User: The target is holo-ACP synthase from Oscillatoriales.

Target sequence: MNQVIIGHQLEVISTNYLTESIEKMGDNFAMKYFTTRERNTPNLGSTRNEYFAGRLAAKQAVLKIIGAENISWTDIEVERLLTGEPAIILYREAKFWERQLGIIQWFVSISHTSSYAAASVLAVGG

Starting minibinder: MTVEEKKQLAQDYLFAIANSSGEERKKLIKELREVLGESDDYDLKYIILIVHRKILKKVFGIDIN

Model: Every structure and outcome here is a computed prediction, and none rests on a binding measurement.

User: What does the binder swap F60→W do in the first round?

Model: It is predicted to bind better, so W60 enters the parent sequence, the best design so far. At the end of the binder's third helix, F60 rests against the target's I5 and L122, whereas the larger tryptophan only grazes them. The binder's F15 picks up L122, but Q11 loses the target's Q9 and K58 loses its F107. These contacts do not explain the gain.

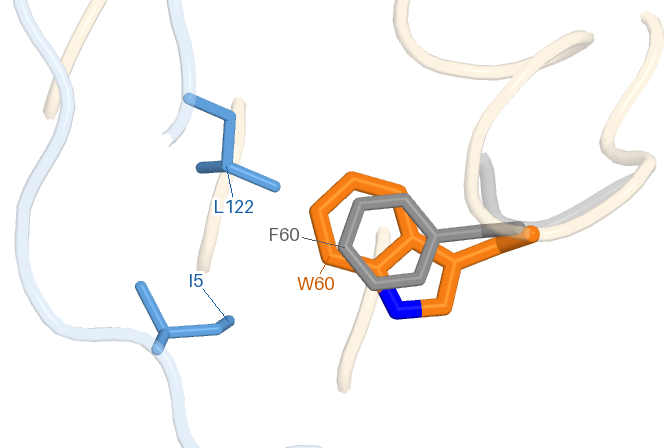
F60→W near the target's I5 and L122, with the old side chain gray, the new one orange and target residues blue. In every panel, a dashed line is a polar contact in that particular model; the text counts only contacts that most of the models share.

User: What about I47→A/I55→Q, both in the third helix?

Model: The pair is predicted to bind better, and both swaps carry forward. I47 lies against the target's S111, H112 and A118, while the smaller alanine makes a backbone hydrogen bond to S111. I55 offers only nonpolar contact with the target's F107, V108 and S120. Glutamine still packs there and adds hydrogen bonds to the S109 and S120 side chains and the F107 and S120 backbone. An amide plausibly suits these serine-rich strands, though the round cannot divide the credit.

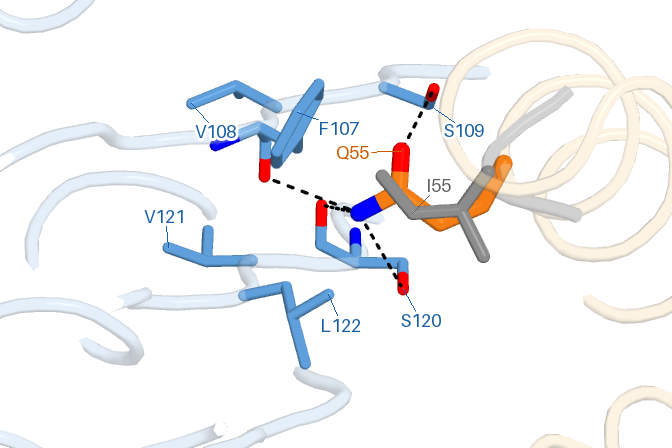
I55→Q with the target's F107, V108, S109 and S120.

User: How does K7→E/D41→S fare?

Model: Predicted binding is worse, so the parent sequence stays. K7, in the first helix, forms a salt bridge with the target's E11. Glutamate puts a like charge there instead, although it gains a hydrogen bond to the target's V12 backbone. In the loop before the third helix, D41 hydrogen-bonds to the target's Y116, which serine hardly reaches. Either the repulsion or the lost bond could be responsible.

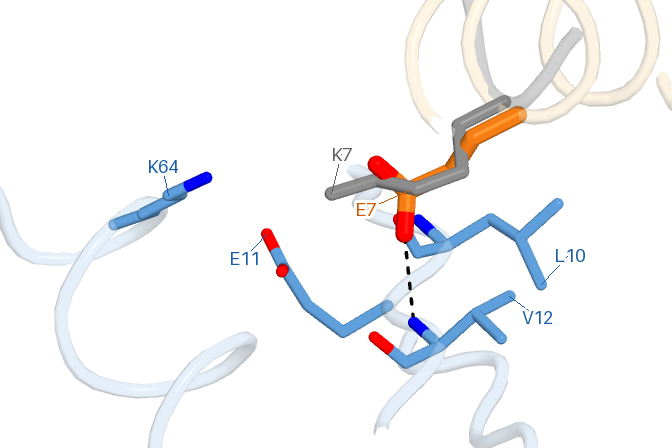
K7→E beside the target's L10, E11, V12 and K64.

User: And D43→I/W60→L?

Model: This variant is predicted to bind far worse and is dropped. In the parent sequence, D43 starts the third helix by hydrogen-bonding with the target's T113, S114 and S115, and W60 now rests on the target's M1 and L122. The variant has no reliable modelled placement, so its contacts are unknown. Isoleucine lacks a polar side chain and leucine is smaller than tryptophan, so both ends of the helix may suffer.

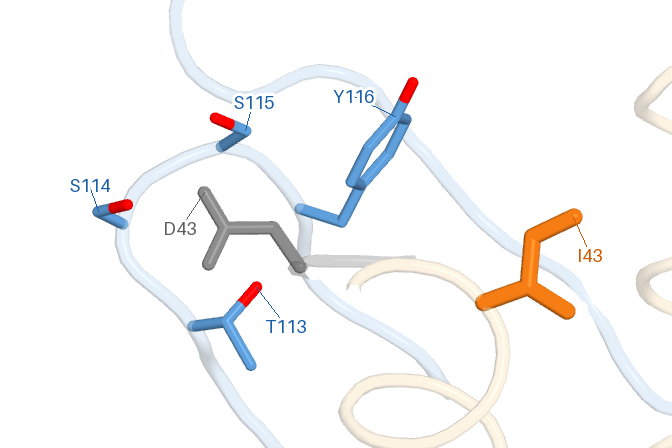
D43→I, overlaid on the earlier design's pose, with the target's T113, S114, S115 and Y116.

User: What happens with Y46→L/K58→D?

Model: The design is predicted to bind worse, and neither swap is kept. Both sit in the third helix. Leucine at 46 meets the target's T113 more fully than tyrosine does. K58, however, forms a salt bridge with the target's E85, lies against F107 and hydrogen-bonds to the V108 backbone. Aspartate gives all that up and brings a negative charge near E85, making it the likelier cause.

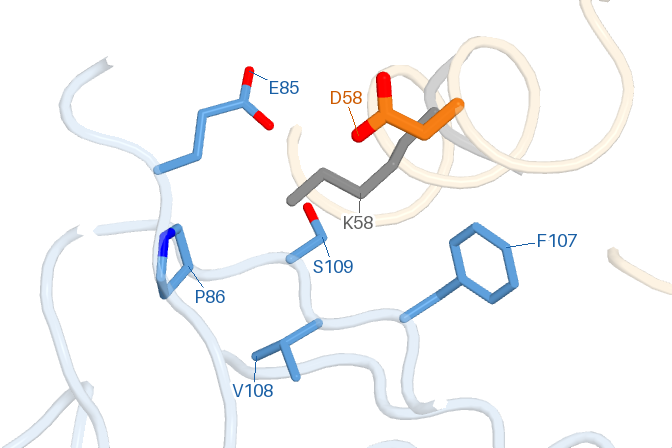
K58→D with the target's E85, F107, V108 and S109.

User: What does H52→L do alone?

Model: Leucine is predicted to bind better and joins the parent sequence. Midway along the third helix, histidine only brushes the target's L10, whereas leucine settles against it. Pairing nonpolar side chains probably accounts for the gain, which comes even though the binder's Q11 loses touch with the target's H8.

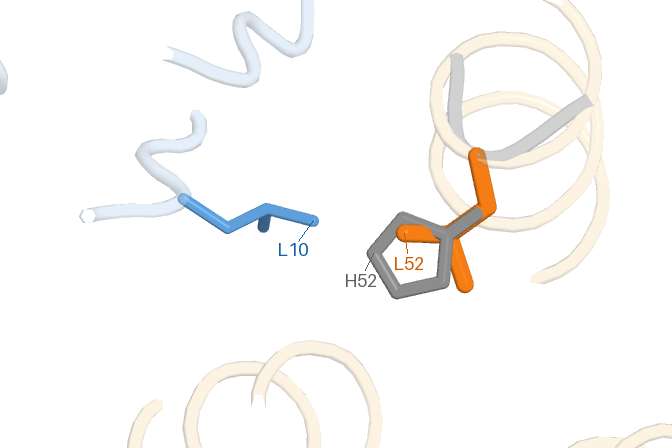
H52→L next to the target's L10.

User: How about Q11→H/I50→M?

Model: Predicted binding is about the same, and the parent sequence stands. In the first helix, Q11 lies along the target's Q9 and L10 and hydrogen-bonds to the L10 backbone. Histidine bonds to the target's H8 instead. In the third helix, methionine has less contact with the target's S111 than I50 does. The binder's L14 and Y46 gain contacts, so gains and losses may cancel.

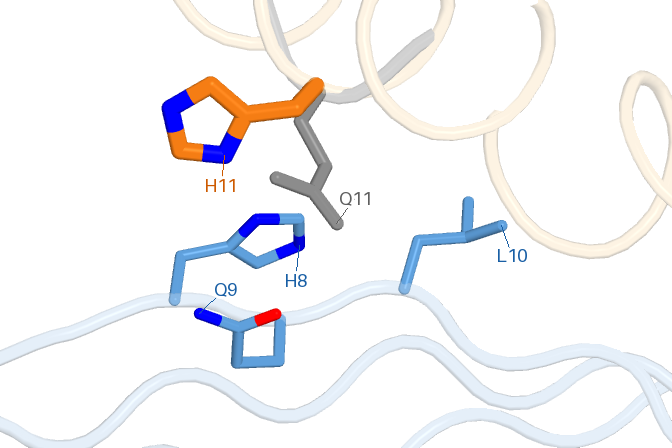
Q11→H with the target's H8, Q9 and L10.

User: And Y46→M?

Model: It is predicted to bind about equally well and is not adopted. Tyrosine and methionine both just skim the target's T113, which suggests that this position contributes little.

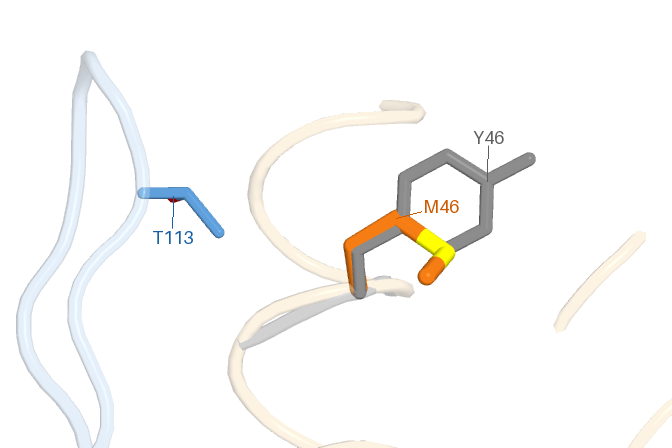
Y46→M near the target's T113.

User: What comes of D43→H/V51→A?

Model: Together they are predicted to bind worse, so both are discarded. Histidine keeps a hydrogen bond to the target's T113 but loses aspartate's bonds to S114 and S115. V51, in the middle of the third helix, covers the target's strands at S109 to S111 and A118 to S120, while alanine reaches only A118. Both swaps thin the interface, and their effects cannot be separated.

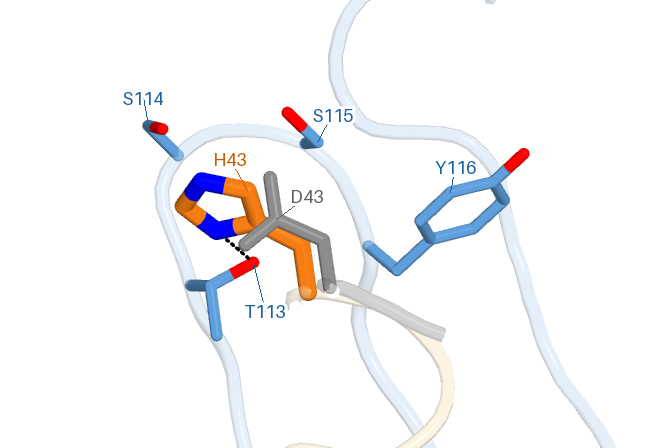
D43→H with the target's T113, S114, S115 and Y116.

User: What about D43→E?

Model: The prediction is for essentially unchanged binding, so D43 stays. Glutamate gives up the hydrogen bond to the target's S115 but bonds with T113 and S114, including the S114 backbone. This hydroxyl-rich turn seems to accept a carboxylate at either length.

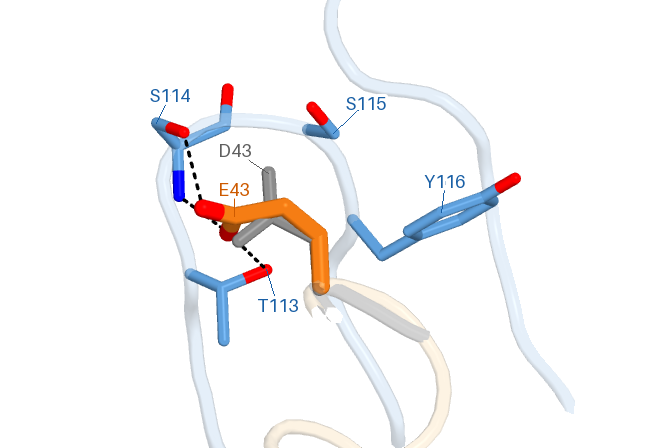
D43→E beside the target's T113, S114, S115 and Y116.

User: How does V51→I turn out?

Model: Isoleucine is predicted to bind worse, and valine is retained. The larger side chain touches everything valine does, plus the target's L10. Yet the binder's D43 and A47 lose their backbone hydrogen bonds to the target's T113 and S111, and I48 loses L10. The extra bulk may prop the helix away from the strands.

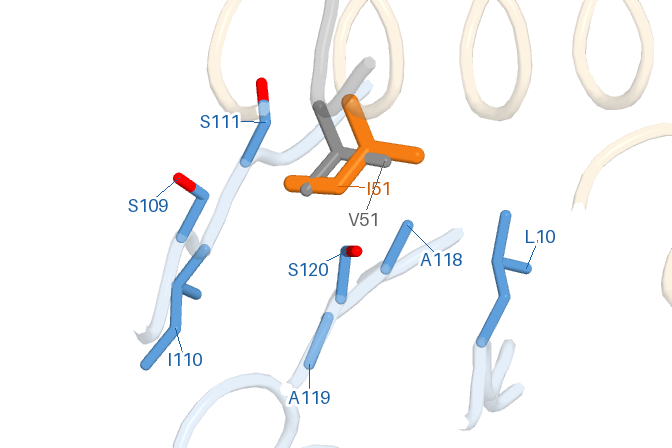
V51→I among the target's L10, S109 to S111 and A118 to S120.

User: And L9→I/N19→K, in the first helix?

Model: Binding is predicted to be much the same, and the parent sequence is unchanged. Neither position holds a lasting contact with the target before or after, so the new branching and added charge have no evident partner.

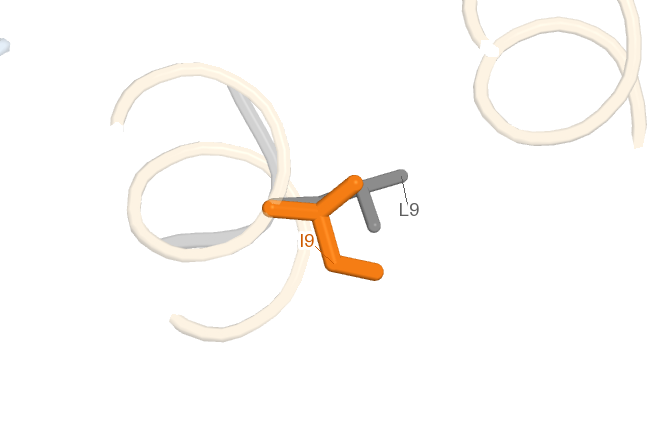
L9→I, with no target residue close enough to draw.

User: What does R33→K do?

Model: It makes no real difference to predicted binding and is left out. The swap preserves a positive charge in the second helix, where neither side chain steadily touches the target.

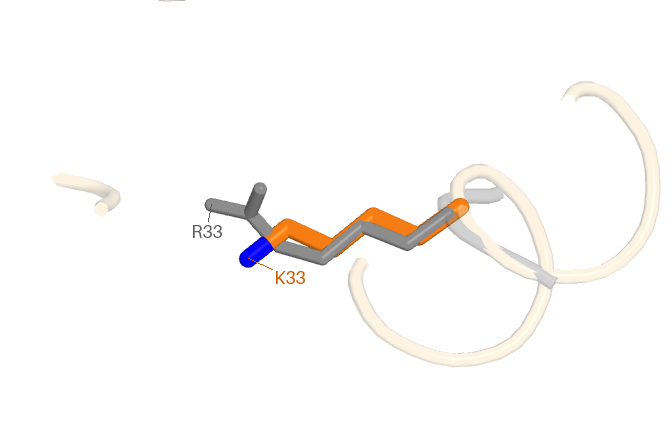
R33→K, with no target residue near enough to show.

User: What about L14→F?

Model: This too is predicted to bind about the same, so leucine remains. In the first helix, L14 only grazes the target's S120, while phenylalanine lies against its H8. The binder's L52 meanwhile loses the target's L10, which may offset the new ring contact.

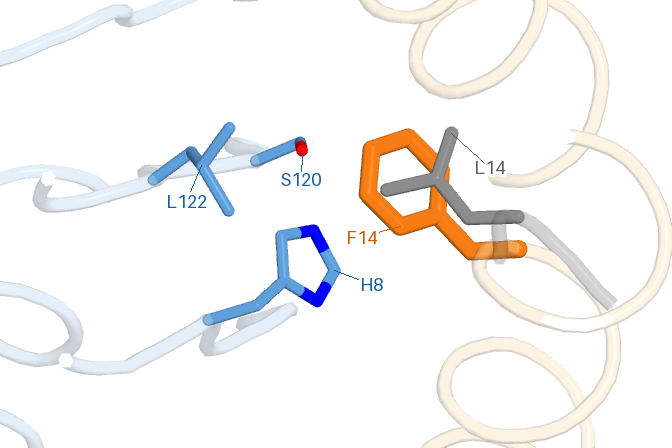
L14→F with the target's H8, S120 and L122.

User: How does L44→V/Y46→D do?

Model: Worse binding is predicted, and the pair is set aside. Early in the third helix, L44 spans the target's V12 and Y116. The shorter valine keeps only Y116, though the binder's I48 takes up V12. Aspartate at 46 barely meets the target's T113, much like tyrosine. Reduced nonpolar reach or the new charge could be the cost.

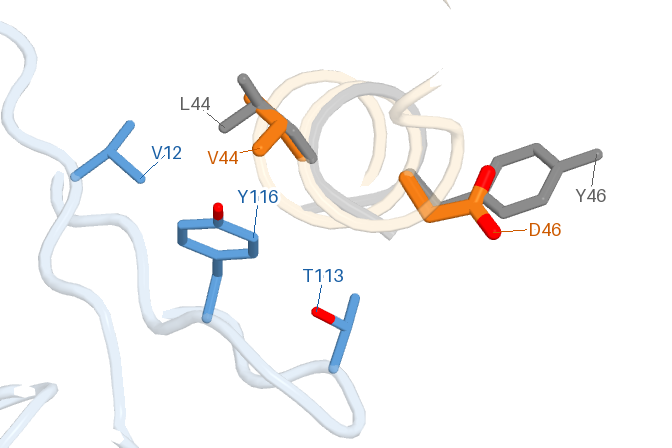
L44→V/Y46→D with the target's V12, T113 and Y116.

User: And K7→R/F15→L?

Model: These first-helix swaps are predicted to bind better, and both enter the parent sequence. Arginine still lies along the target's L10, E11 and V12. It lacks lysine's salt bridge to E11, but hydrogen-bonds to the L10 backbone and no longer sits close to the target's positive K64. Leucine at 15 keeps the target's H8 while giving up phenylalanine's contacts with I5 and L122. The backbone bond and eased repulsion could explain the gain, but neither swap is tested alone.

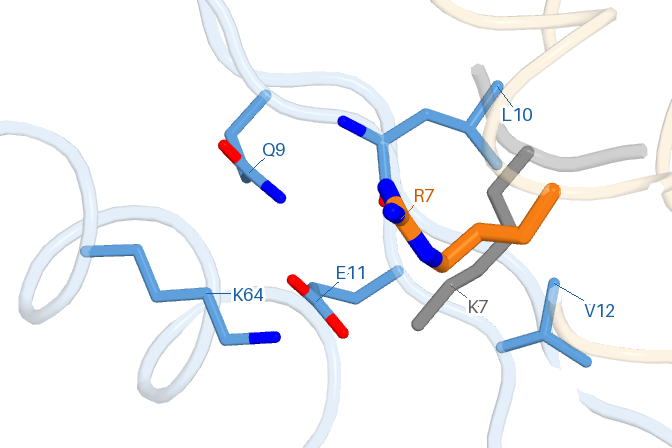
K7→R with the target's Q9, L10, E11, V12 and K64.

User: What happens with L14→M?

Model: Predicted binding holds about level, so the swap is not kept. Methionine packs against the target's H8, which leucine only brushes. As with phenylalanine here, the binder's L52 loses the target's L10, so one contact may simply replace another.

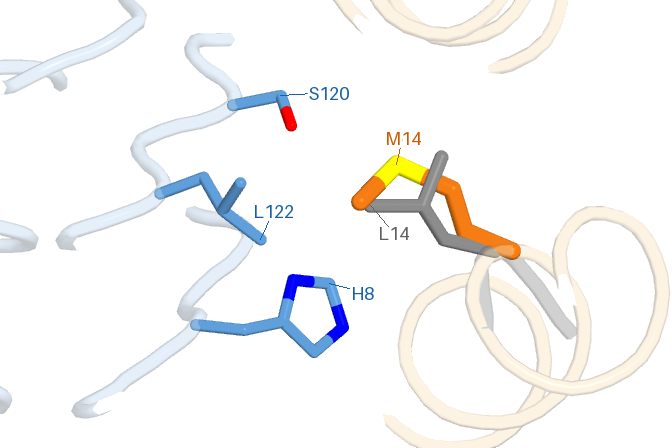
L14→M near the target's H8, S120 and L122.

User: What about A18→L/W60→F?

Model: The combination is predicted to bind worse, and the parent sequence stays. A18, in the first helix, has no lasting target contact, while leucine reaches the target's I5 and L122. Phenylalanine at 60 keeps the target's M1 but loses tryptophan's contact with L122. Elsewhere, the binder's R7 slips off the target's E11, and L52 off L10. A preference for tryptophan would agree with the first round, though L18 may also contribute.

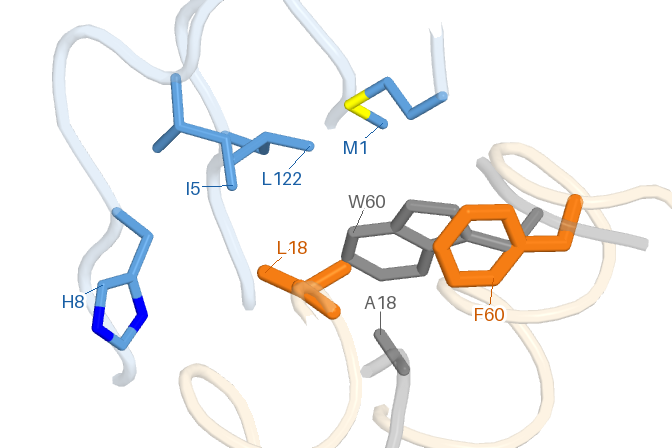
A18→L/W60→F with the target's M1, I5, H8 and L122.

User: And K26→L/D43→E?

Model: The design is predicted to bind about as well as the parent sequence, which is retained. Position 26, in the second helix, makes no steady target contact as either residue. Glutamate at 43 again trades the hydrogen bond to the target's S115 for further bonding to T113 and S114, echoing its neutral result alone.

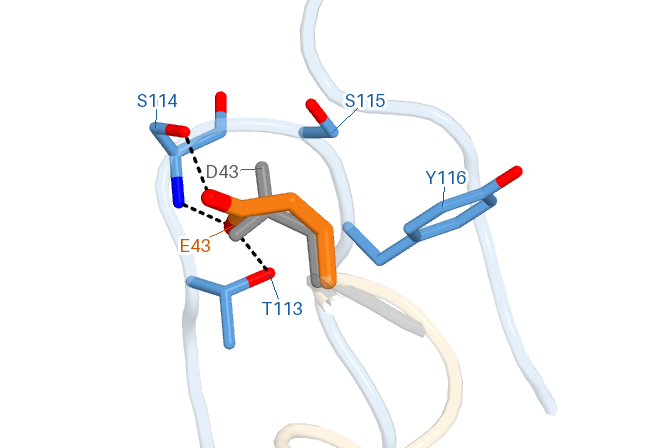
D43→E with the target's T113, S114, S115 and Y116.

User: Which design comes out best, and what does this target want from a binder?

Model: The best design carries K7→R/F15→L/I47→A/H52→L/I55→Q/F60→W. It is predicted to bind far better than the starting sequence, with a confidently modelled interface.

Final sequence: MTVEEKRQLAQDYLLAIANSSGEERKKLIKELREVLGESDDYDLKYAILIVLRKQLKKVWGIDIN

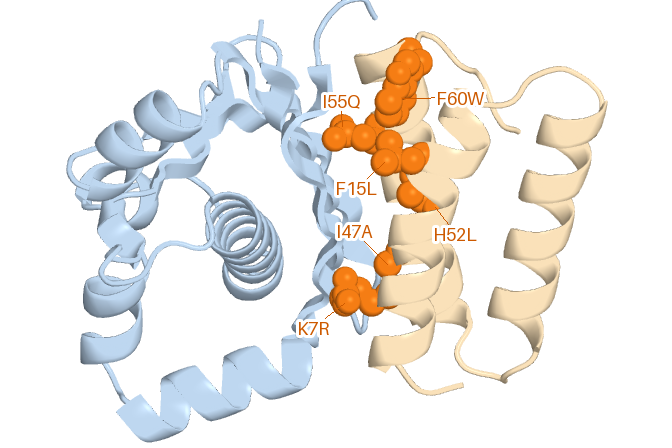
The final complex, with the target pale blue, the binder pale orange and side chains that differ from the start as orange spheres.

The predictions favor a third helix lying close against the target's strands. At its center they favor valine at binder position 51, where even isoleucine appears too large, and leucine at 52 against the target's L10. Small A47 and hydrogen-bonding Q55, facing the target's serines, are favored as a pair.

At the start of that helix, they favor aspartate or glutamate at 43 for the target's T113 to S115 turn, with D41 and L44 beside the target's Y116. At its far end, they favor a positive K58 opposite the target's E85 and tryptophan at 60 near its M1 and L122. In the first helix, R7 and L15 are favored together, with R7 and Q11 bonding to the target's L10 backbone. Binder positions 9, 19, 26 and 33 tolerate the swaps tried, and added contact at 14 brings no predicted gain.

The predictions argue against extra bulk at 51. From paired swaps, and so less certainly, they also argue against acidic residues at 7 or 58, losing the carboxylate at 43, and smaller side chains at 41, 44 or 51.